Reshaping a nanobody against a Flavobacterium receiver domain

The target was a CheY-like receiver domain from Flavobacterium: MKDPKLLFYLDDDRDDLTFFKDAAAQLGHLVTTYTNAPDLMLDLNLAAEKPHAIFLDVHMPLVNGEEILAVLKQSNDWKNIPVVMISGAYPKKLVKQYTDSGADYLMKKRSTMPDLKTAIDEALQSLPMTSV

The starting binder was a nanobody of 120 residues: QVQLQESGGGLVQAGGSLRLSCAASGSTFSIYAIGWYRQAPGKEREFVAGIYFPGVILYADSVKGRFTISRDNDTVYLQMNSLKPEDTAVYYCAASRWGSLRLLEAVDYWGQGTQVTVSS

Here is the predicted structure of the unmutated complex.
């Protein structure tokens, strides 16, 4: 019952990128990981096939996740790609802020493989359809 | 290396207009985002507007509807209409290769600044 997805994940923590990629691979998904916004945007621009979803880490010292979310959601070419924010915590103010900026799902970080796999699966099941 | 040179600042009465220019030179092909910050006397620099690859434009809430950012090759423009005294500031061209333009510490290149003064 697997439906393979192409996922993009932006996080400046390489250990988090590897952990997520491994979890998603165990669910049958392909993940391209990025440590910076320019590389993500370049691949979105050149890719023949858009990702099913983009995962964005909230806590990146030199990369503002809210800015990236705004750039993605204001692009005519990319605004329909679902965006999942990833954070260790979600105070009510941040929930409102990201939801108002167009985030499609807010995912908590998980520290174990079973929990992370469950979180990814729940996030993907909650996303809207990407087709017209 | 990227060099940024602003021009077009000056004195204008409230309600008036100015157009700022930022000429970028050097290794400009590697710029993720380019735009404008401003700094009023006694205040911290604040983001005004930016153009992001692949052409997405973001504005600070305080200037939406009044300011328009645009780009022609390696020159970025800021058209400022309906100017208010609170728009008085030094305006800086800013660019980032890797980080977010909205984060001061992530800006890689700054211009020298151009003064905009809006009289009441």
């Amino acid at each position: 019952m697997k439906d393979p997805k192409l996922l993009f994940y932006l996080d400046d923590d390489r250990d988090d990128l590897t952990f997520f990629k491994d979890a998603a691979a165990q669910l049958g998904h392909l993940v391209t990981t990025y440590t910076n916004a320019p590389d993500l945007m370049l691949d979105l621009n050149l890719a023949a096939e858009k990702p099913h979803a983009i995962f964005l880490d909230v806590h990146m010292p030199l990369v503002n996740g809210e800015e990236i979310l705004a750039v993605l959601k204001q692009s005519n070419d990319w605004k329909n790609i679902p965006v999942v924010m990833i954070s260790g915590a979600y105070p009510k103010k941040l929930v409102k802020q990201y939801t108002d900026s167009g985030a499609d799902y807010l995912m908590k970080k998980r520290s174990t493989m079973p929990d992370l796999k469950t979180a990814i699966d729940e996030a993907l099941q909650s996303l809207p359809m990407t087709s017209v | 290396q990227v060099q940024l040179q602003e021009s077009g600042g000056g004195l204008v009465q409230a309600g008036g207009s100015l157009r700022l220019s930022c000429a970028a030179s050097g290794s400009t092909f590697s710029i993720y985002a380019i735009g404008w910050y401003r700094q009023a006397p006694g205040k911290e620099r604040e983001f005004v507007a930016g153009i992001y690859f692949p052409g997405v434009i973001l504005y600070a809430d305080s200037v939406k509807g009044r300011f328009t950012i645009s780009r022609d090759n390696d020159t970025v423009y800021l058209q400022m209409n309906s100017l208010k005294p609170e728009d008085t500031a030094v305006y800086y061209c800013a660019a980032s290769r890797w980080g977010s333009l909205r984060l001061l510490e992530a800006v890689d290149y700054w211009g020298q600044g151009t003064q905009v003064t809006v009289s009441s």

The site of interest took in helical target residues A37, P38, M41, L42 and N45, another helical group comprising E67, I68, A70, V71 and Q74, and the loop residues P61 to N64, S75 and W78. Numbering runs sequentially along each chain, without an antibody numbering scheme.

Every structure here was predicted, and every verdict on binding was computed from those structures rather than measured. Each step made one or more substitutions in the best design so far, called the reference, and was compared with it. The first reference was the starting nanobody, which could not be placed on the target with confidence.

The first step, L103S in the binder's CDR3, was predicted to reduce affinity. It exchanged a hydrophobic side chain for a small hydroxyl-bearing one. Neither version had a dependable placement, so no particular contact could be blamed, and the reference stayed.

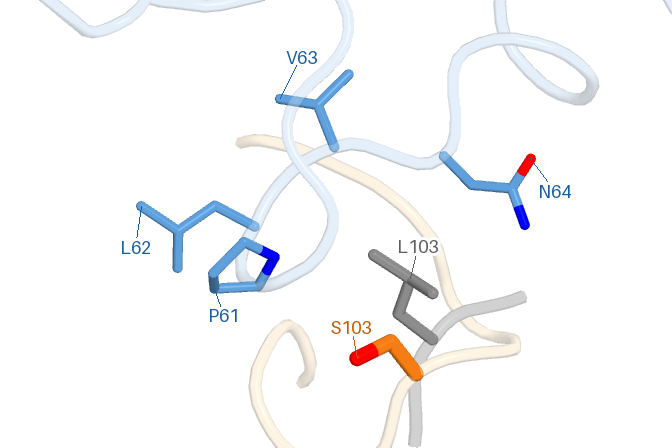
L103S near target residues P61, L62, V63 and N64, with the old side chain in gray, the new one in orange and the target's residues in blue. Throughout, dashed lines are the polar contacts of just the one model drawn; a bond that most other predictions lack is treated as absent in the text.

Next to the reference, the L58G variant was predicted to bind worse. Glycine removed this CDR2 side chain altogether and gave the backbone more freedom. The binding mode remained uncertain, and leucine was kept.

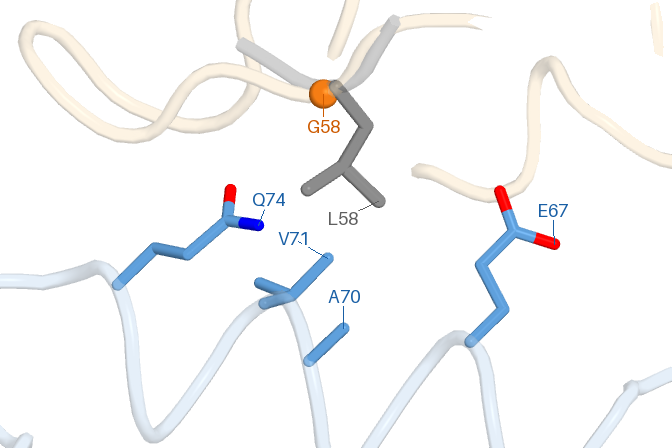
L58G with target residues E67, A70, V71 and Q74.

It seemed from the predictions that S100R+L103I left affinity lower. The pair added a long, positively charged side chain to CDR3 and moved the branch point of a hydrophobic one closer to the backbone. With no reliable complex to inspect, their effects could not be separated.

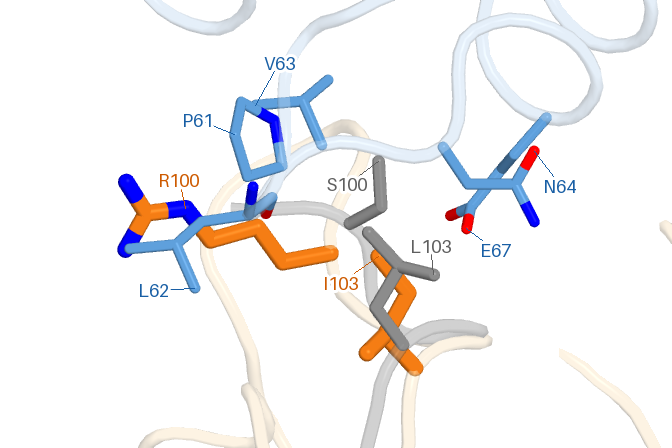
S100R+L103I with target residues P61 to N64 and E67.

L101D, also in CDR3, weakened modelled binding. Aspartate put a negative charge where there had been a hydrocarbon side chain. That can be costly on burial, but the structures were too uncertain to say whether it was buried.

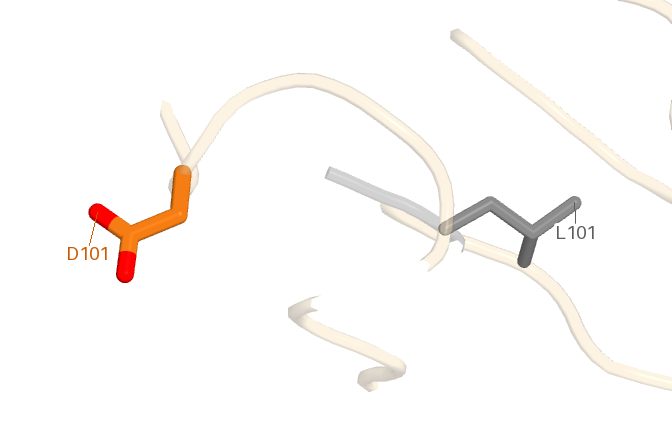
L101D, with the old binder laid onto the new pose and no target residue close enough to draw.

S100K+R102S made predicted binding weaker. In effect it moved a positive charge two places along CDR3. The nanobody still had no convincing position on the target, and both substitutions were dropped.

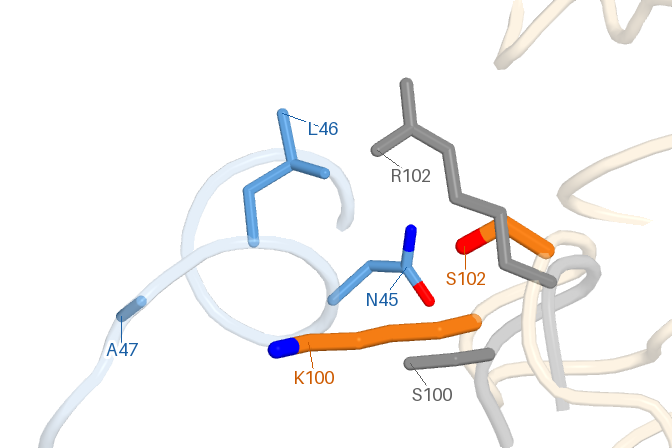
S100K+R102S near target residues N45, L46 and A47, with the old binder laid onto the new pose.

The computed verdict on L103F was reduced affinity. Phenylalanine kept this CDR3 position hydrophobic while making it larger and flatter. No trustworthy contacts emerged to explain the result.

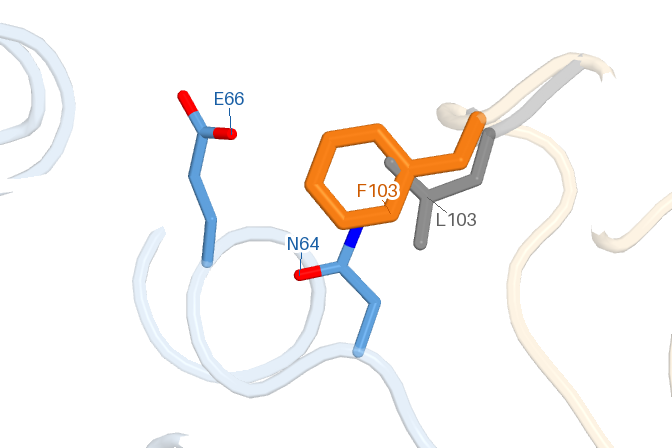
L103F near target residues N64 and E66, with the old binder laid onto the new pose.

Compared with the reference, the S100N variant was expected to bind less well. Asparagine offered a somewhat larger polar group in CDR3, still without charge, but the placement stayed unresolved and serine was retained.

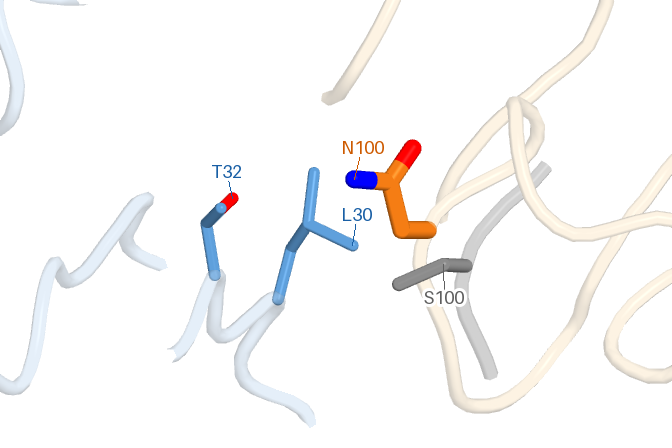
S100N near target residues L30 and T32, with the old binder laid onto the new pose.

F53P+P54D appeared to leave predicted affinity lower. It removed an aromatic ring from CDR2, shifted the rigid proline by one position and added an acid. Any of these might have mattered, and the uncertain models could not tell them apart.

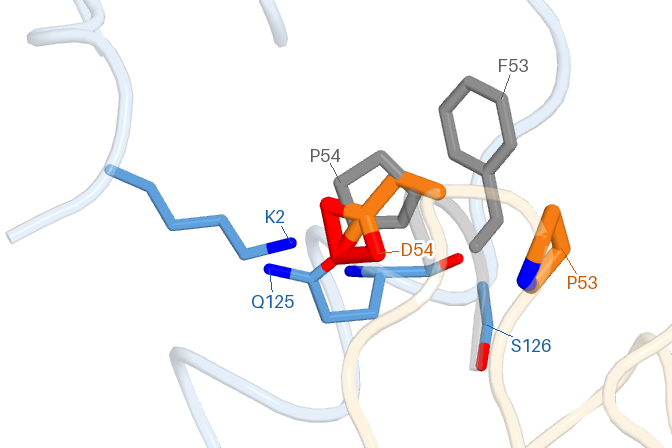
F53P+P54D near target residues K2, Q125 and S126, with the old binder laid onto the new pose.

Y52R, in the binder's CDR2, weakened computed binding. A flat aromatic side chain gave way to a flexible, charged one. Again there was no credible interface from which to read a cause.

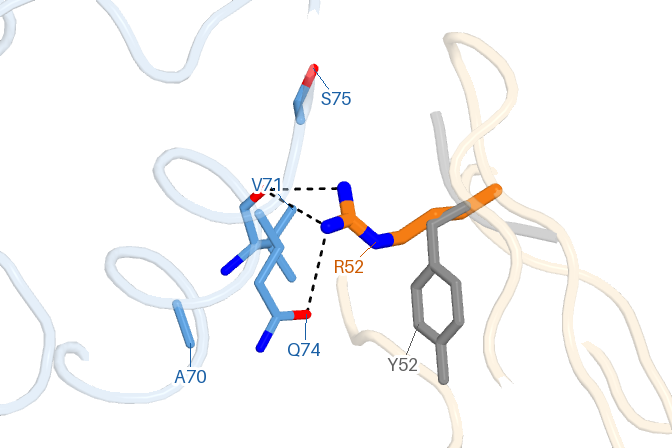
Y52R near target residues A70, V71, Q74 and S75, with the old binder laid onto the new pose.

F53I+L103S made modelled binding weaker. It reduced hydrophobic bulk in both CDR2 and CDR3 and left the placement in doubt. L103S had already lost on its own, so this said little about isoleucine at 53. The starting nanobody remained the reference.

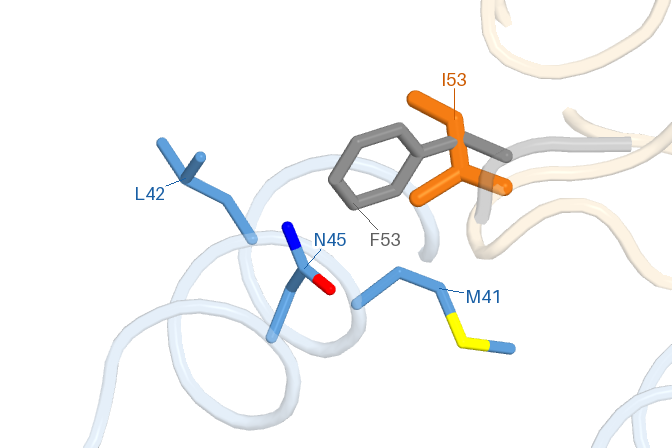
F53I with target residues M41, L42 and N45.

The prediction for R97Q+G99L was a large gain in affinity. The nanobody now sat on the target in a well-defined way. In CDR3, the new L99 rested against target A37, P38 and M41, while Q97 only grazed P38.

Those three target residues form a nonpolar patch, which leucine can cover and glycine, having no side chain, cannot. That made L99 a plausible anchor. However, removing the charge of R97 or restricting the loop's flexibility could also have helped, and neither substitution was tested alone. Both were carried into the new reference.

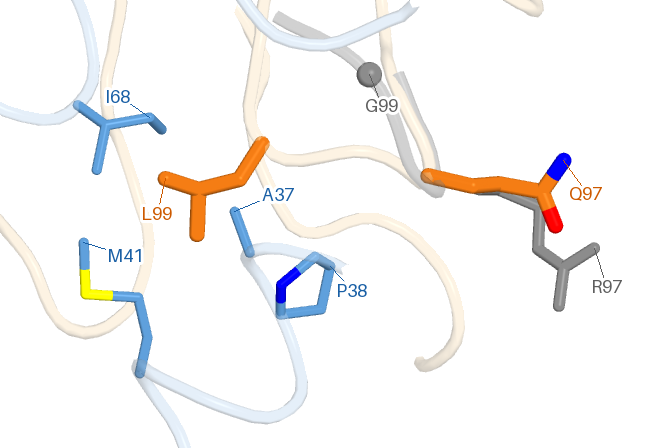
R97Q+G99L with target residues A37, P38, M41 and I68, the old binder laid onto the new pose.

Set beside that reference, the L99M variant was predicted to bind better. Methionine met the same target residues as leucine had, A37, P38 and M41, so the contacts alone did not explain the gain. Its longer, unbranched side chain may have adapted more closely to the patch while remaining hydrophobic. M99 joined the reference.

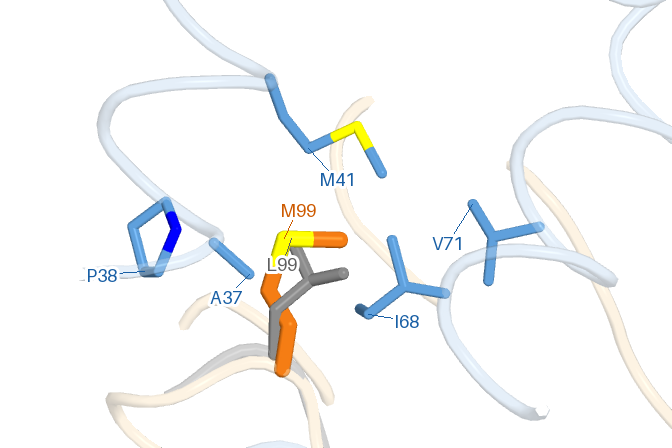
L99M with target residues A37, P38, M41, I68 and V71.

It seemed that L58T left computed affinity much lower. In CDR2, the binder's L58 had lain across target A70, V71 and Q74, whereas threonine kept only a faint contact with Q74. Alanine and valine side chains offer a hydroxyl nothing to bond with, and the shorter residue no longer reached them. The position apparently needed both length and nonpolar surface, and L58 stayed.

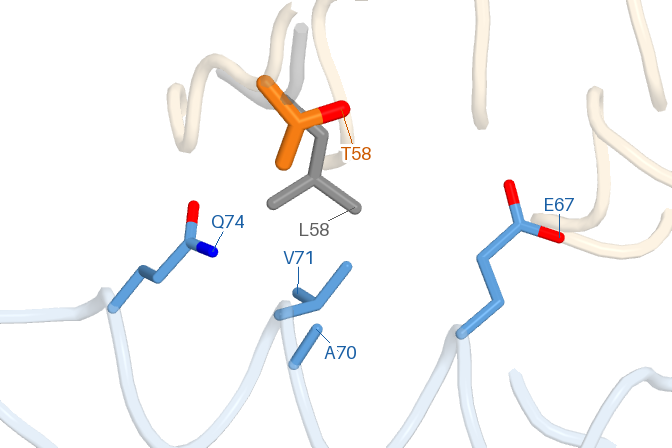
L58T with target residues E67, A70, V71 and Q74.

P54A+S100W sharply weakened predicted binding, and the nanobody lost its well-defined placement. In the reference, P54 in CDR2 had nestled against target N45 and W78. S100 in CDR3 had touched target V63 and made hydrogen bonds to E67 and the backbone of N64.

Alanine gave up the ring that stiffened CDR2 and met the target's tryptophan. At 100, a very bulky side chain replaced a small one in what looked like a tight polar spot. Either could have done the damage, and neither was kept.

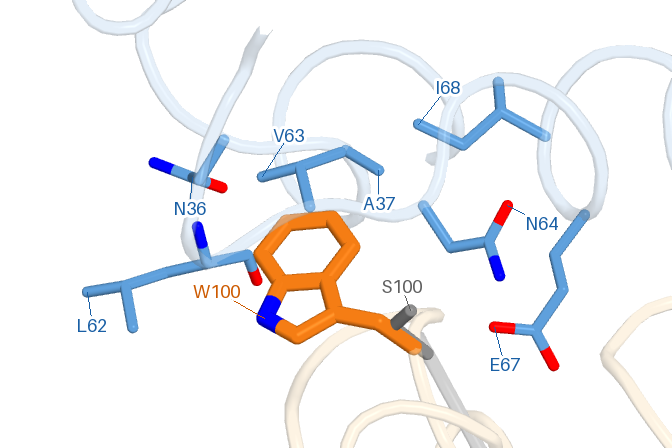
S100W with target residues including L62, V63, N64, E67 and I68.

R102F made modelled binding stronger. The binder's R102, in CDR3, had leaned on target E67 and hydrogen-bonded to it through its own backbone. Phenylalanine preserved both interactions and added contact with target N64, although the binder's S100 lost its hydrogen bond to the N64 backbone.

An arginine beside a glutamate might look ideal, but no salt bridge had been modelled, and a backbone hydrogen bond does not need a charged side chain. The ring probably helped by covering more of the target's surface. F102 entered the reference.

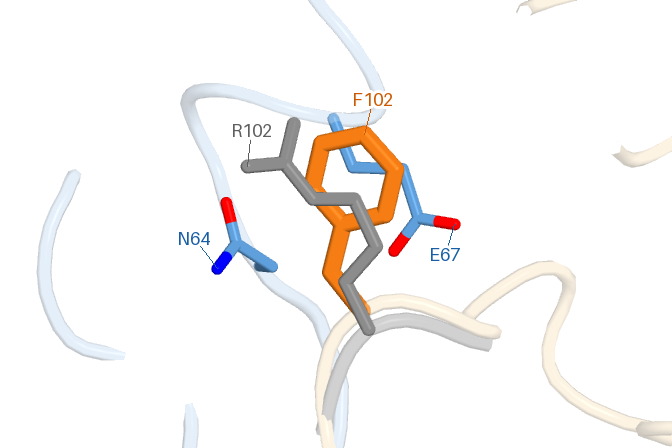
R102F with target residues N64 and E67.

The computed verdict on F53M+F102S was a large drop in affinity. In CDR2, F53 had spanned target M41, L42 and N45, and methionine reached only M41 and L42. At 102, serine replaced the ring's packing against target N64 and E67 with hydrogen bonds to both, keeping the backbone bond to E67.

The binder's S100 also regained its bond to the N64 backbone. Elsewhere, though, binder Y32 lost contact with target L42, P54 with N45, and L58 with V71. The extra hydrogen bonds apparently could not make up for looser packing across the interface, and the reference was unchanged.

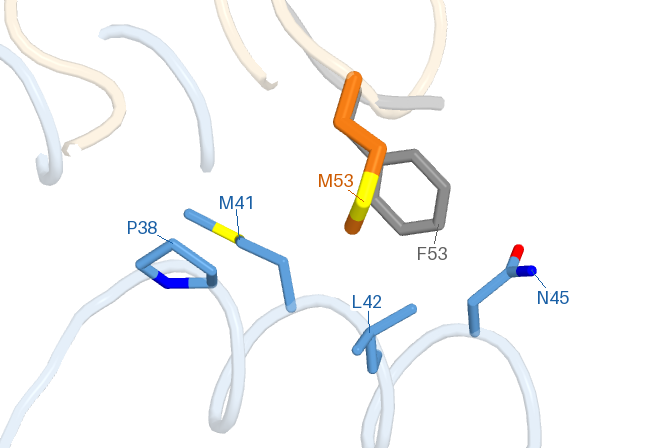
F53M with target residues P38, M41, L42 and N45.

Next to the reference, the S100L variant was predicted to bind far worse. Leucine gave up serine's hydrogen bond to target E67 and settled against L62, V63 and N64, while the binder's W98 picked up contact with target P38.

These gains came at the expense of CDR3 neighbours. Binder L103 lost target L62 and V63, and F102 lost N64. Leucine seemed to have taken over surface that was already covered while depriving E67 of a partner. Serine stayed, a choice consistent with every larger residue tried at 100 having appeared in a losing design.

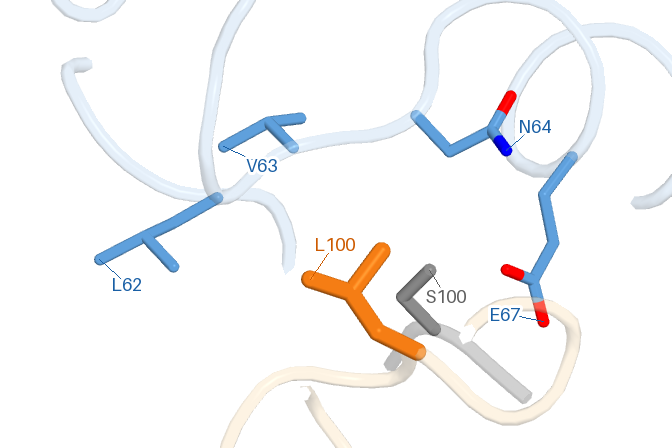
S100L with target residues L62, V63, N64 and E67.

F102S by itself appeared to leave predicted affinity lower. Serine again formed hydrogen bonds to target N64 and E67 and kept the backbone bond, but the ring's packing was gone. Polar groups must give up bonds to water in order to pair, which may be why the exchange did not pay. The loss was smaller than with F53M+F102S, suggesting that F53M had added a cost of its own, at least alongside S102. Phenylalanine was retained.

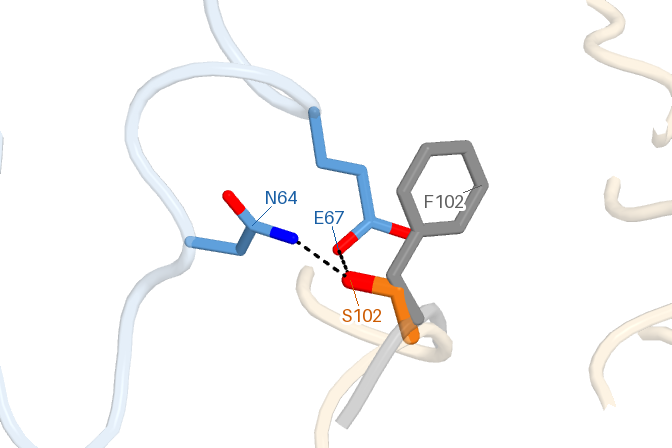
F102S with target residues N64 and E67.

The best design overall was therefore the reference established by R102F. It differed from the start by R97Q+G99M+R102F, all in CDR3, and had a confidently modelled interface and far better predicted binding.

Its sequence was: QVQLQESGGGLVQAGGSLRLSCAASGSTFSIYAIGWYRQAPGKEREFVAGIYFPGVILYADSVKGRFTISRDNDTVYLQMNSLKPEDTAVYYCAASQWMSLFLLEAVDYWGQGTQVTVSS

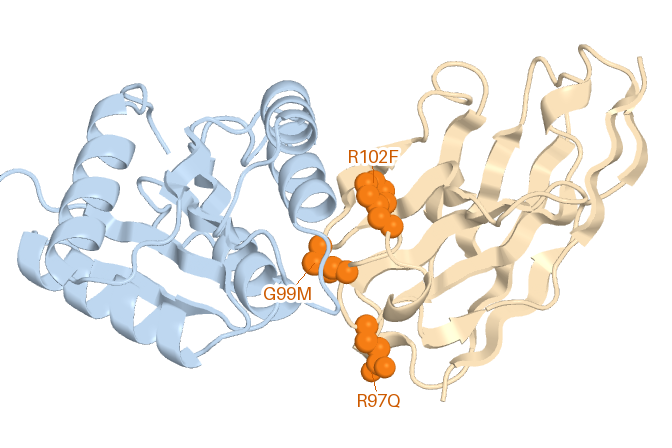
The final complex, with the target in pale blue, the binder in pale orange and the side chains that differ from the start as orange spheres.

For this target, the predictions favored broad hydrophobic coverage around one polar focus, the target's E67. That glutamate took hydrogen bonds from the binder's Y52 and S100 side chains and from the backbone of L101 and F102. Position 100 did best as a small polar serine, and 102 as an aromatic ring lying against target N64 and E67.

Around that focus, the models preferred a flexible hydrophobic residue at binder position 99 for target A37, P38 and M41, with methionine ahead of leucine. Glutamine at 97 accompanied it, though its own contribution was unresolved. They also favored leucine at 58 for target A70, V71 and Q74 and, less directly, phenylalanine at 53 for M41, L42 and N45.

Other binder residues completed the interface: Y32 against target P38 and L42, P54 against N45 and W78, V56 against V71, Q74 and S75, and W98, L103 and A106 around L62. None was varied alone once the placement was clear, so their preferences remained less certain.

The predictions argued against shortening the hydrophobic side chain at 58, adding bulk at 100 where it could displace neighbours, and trading the ring at 102 for a small polar residue, even when that trade brought more hydrogen bonds.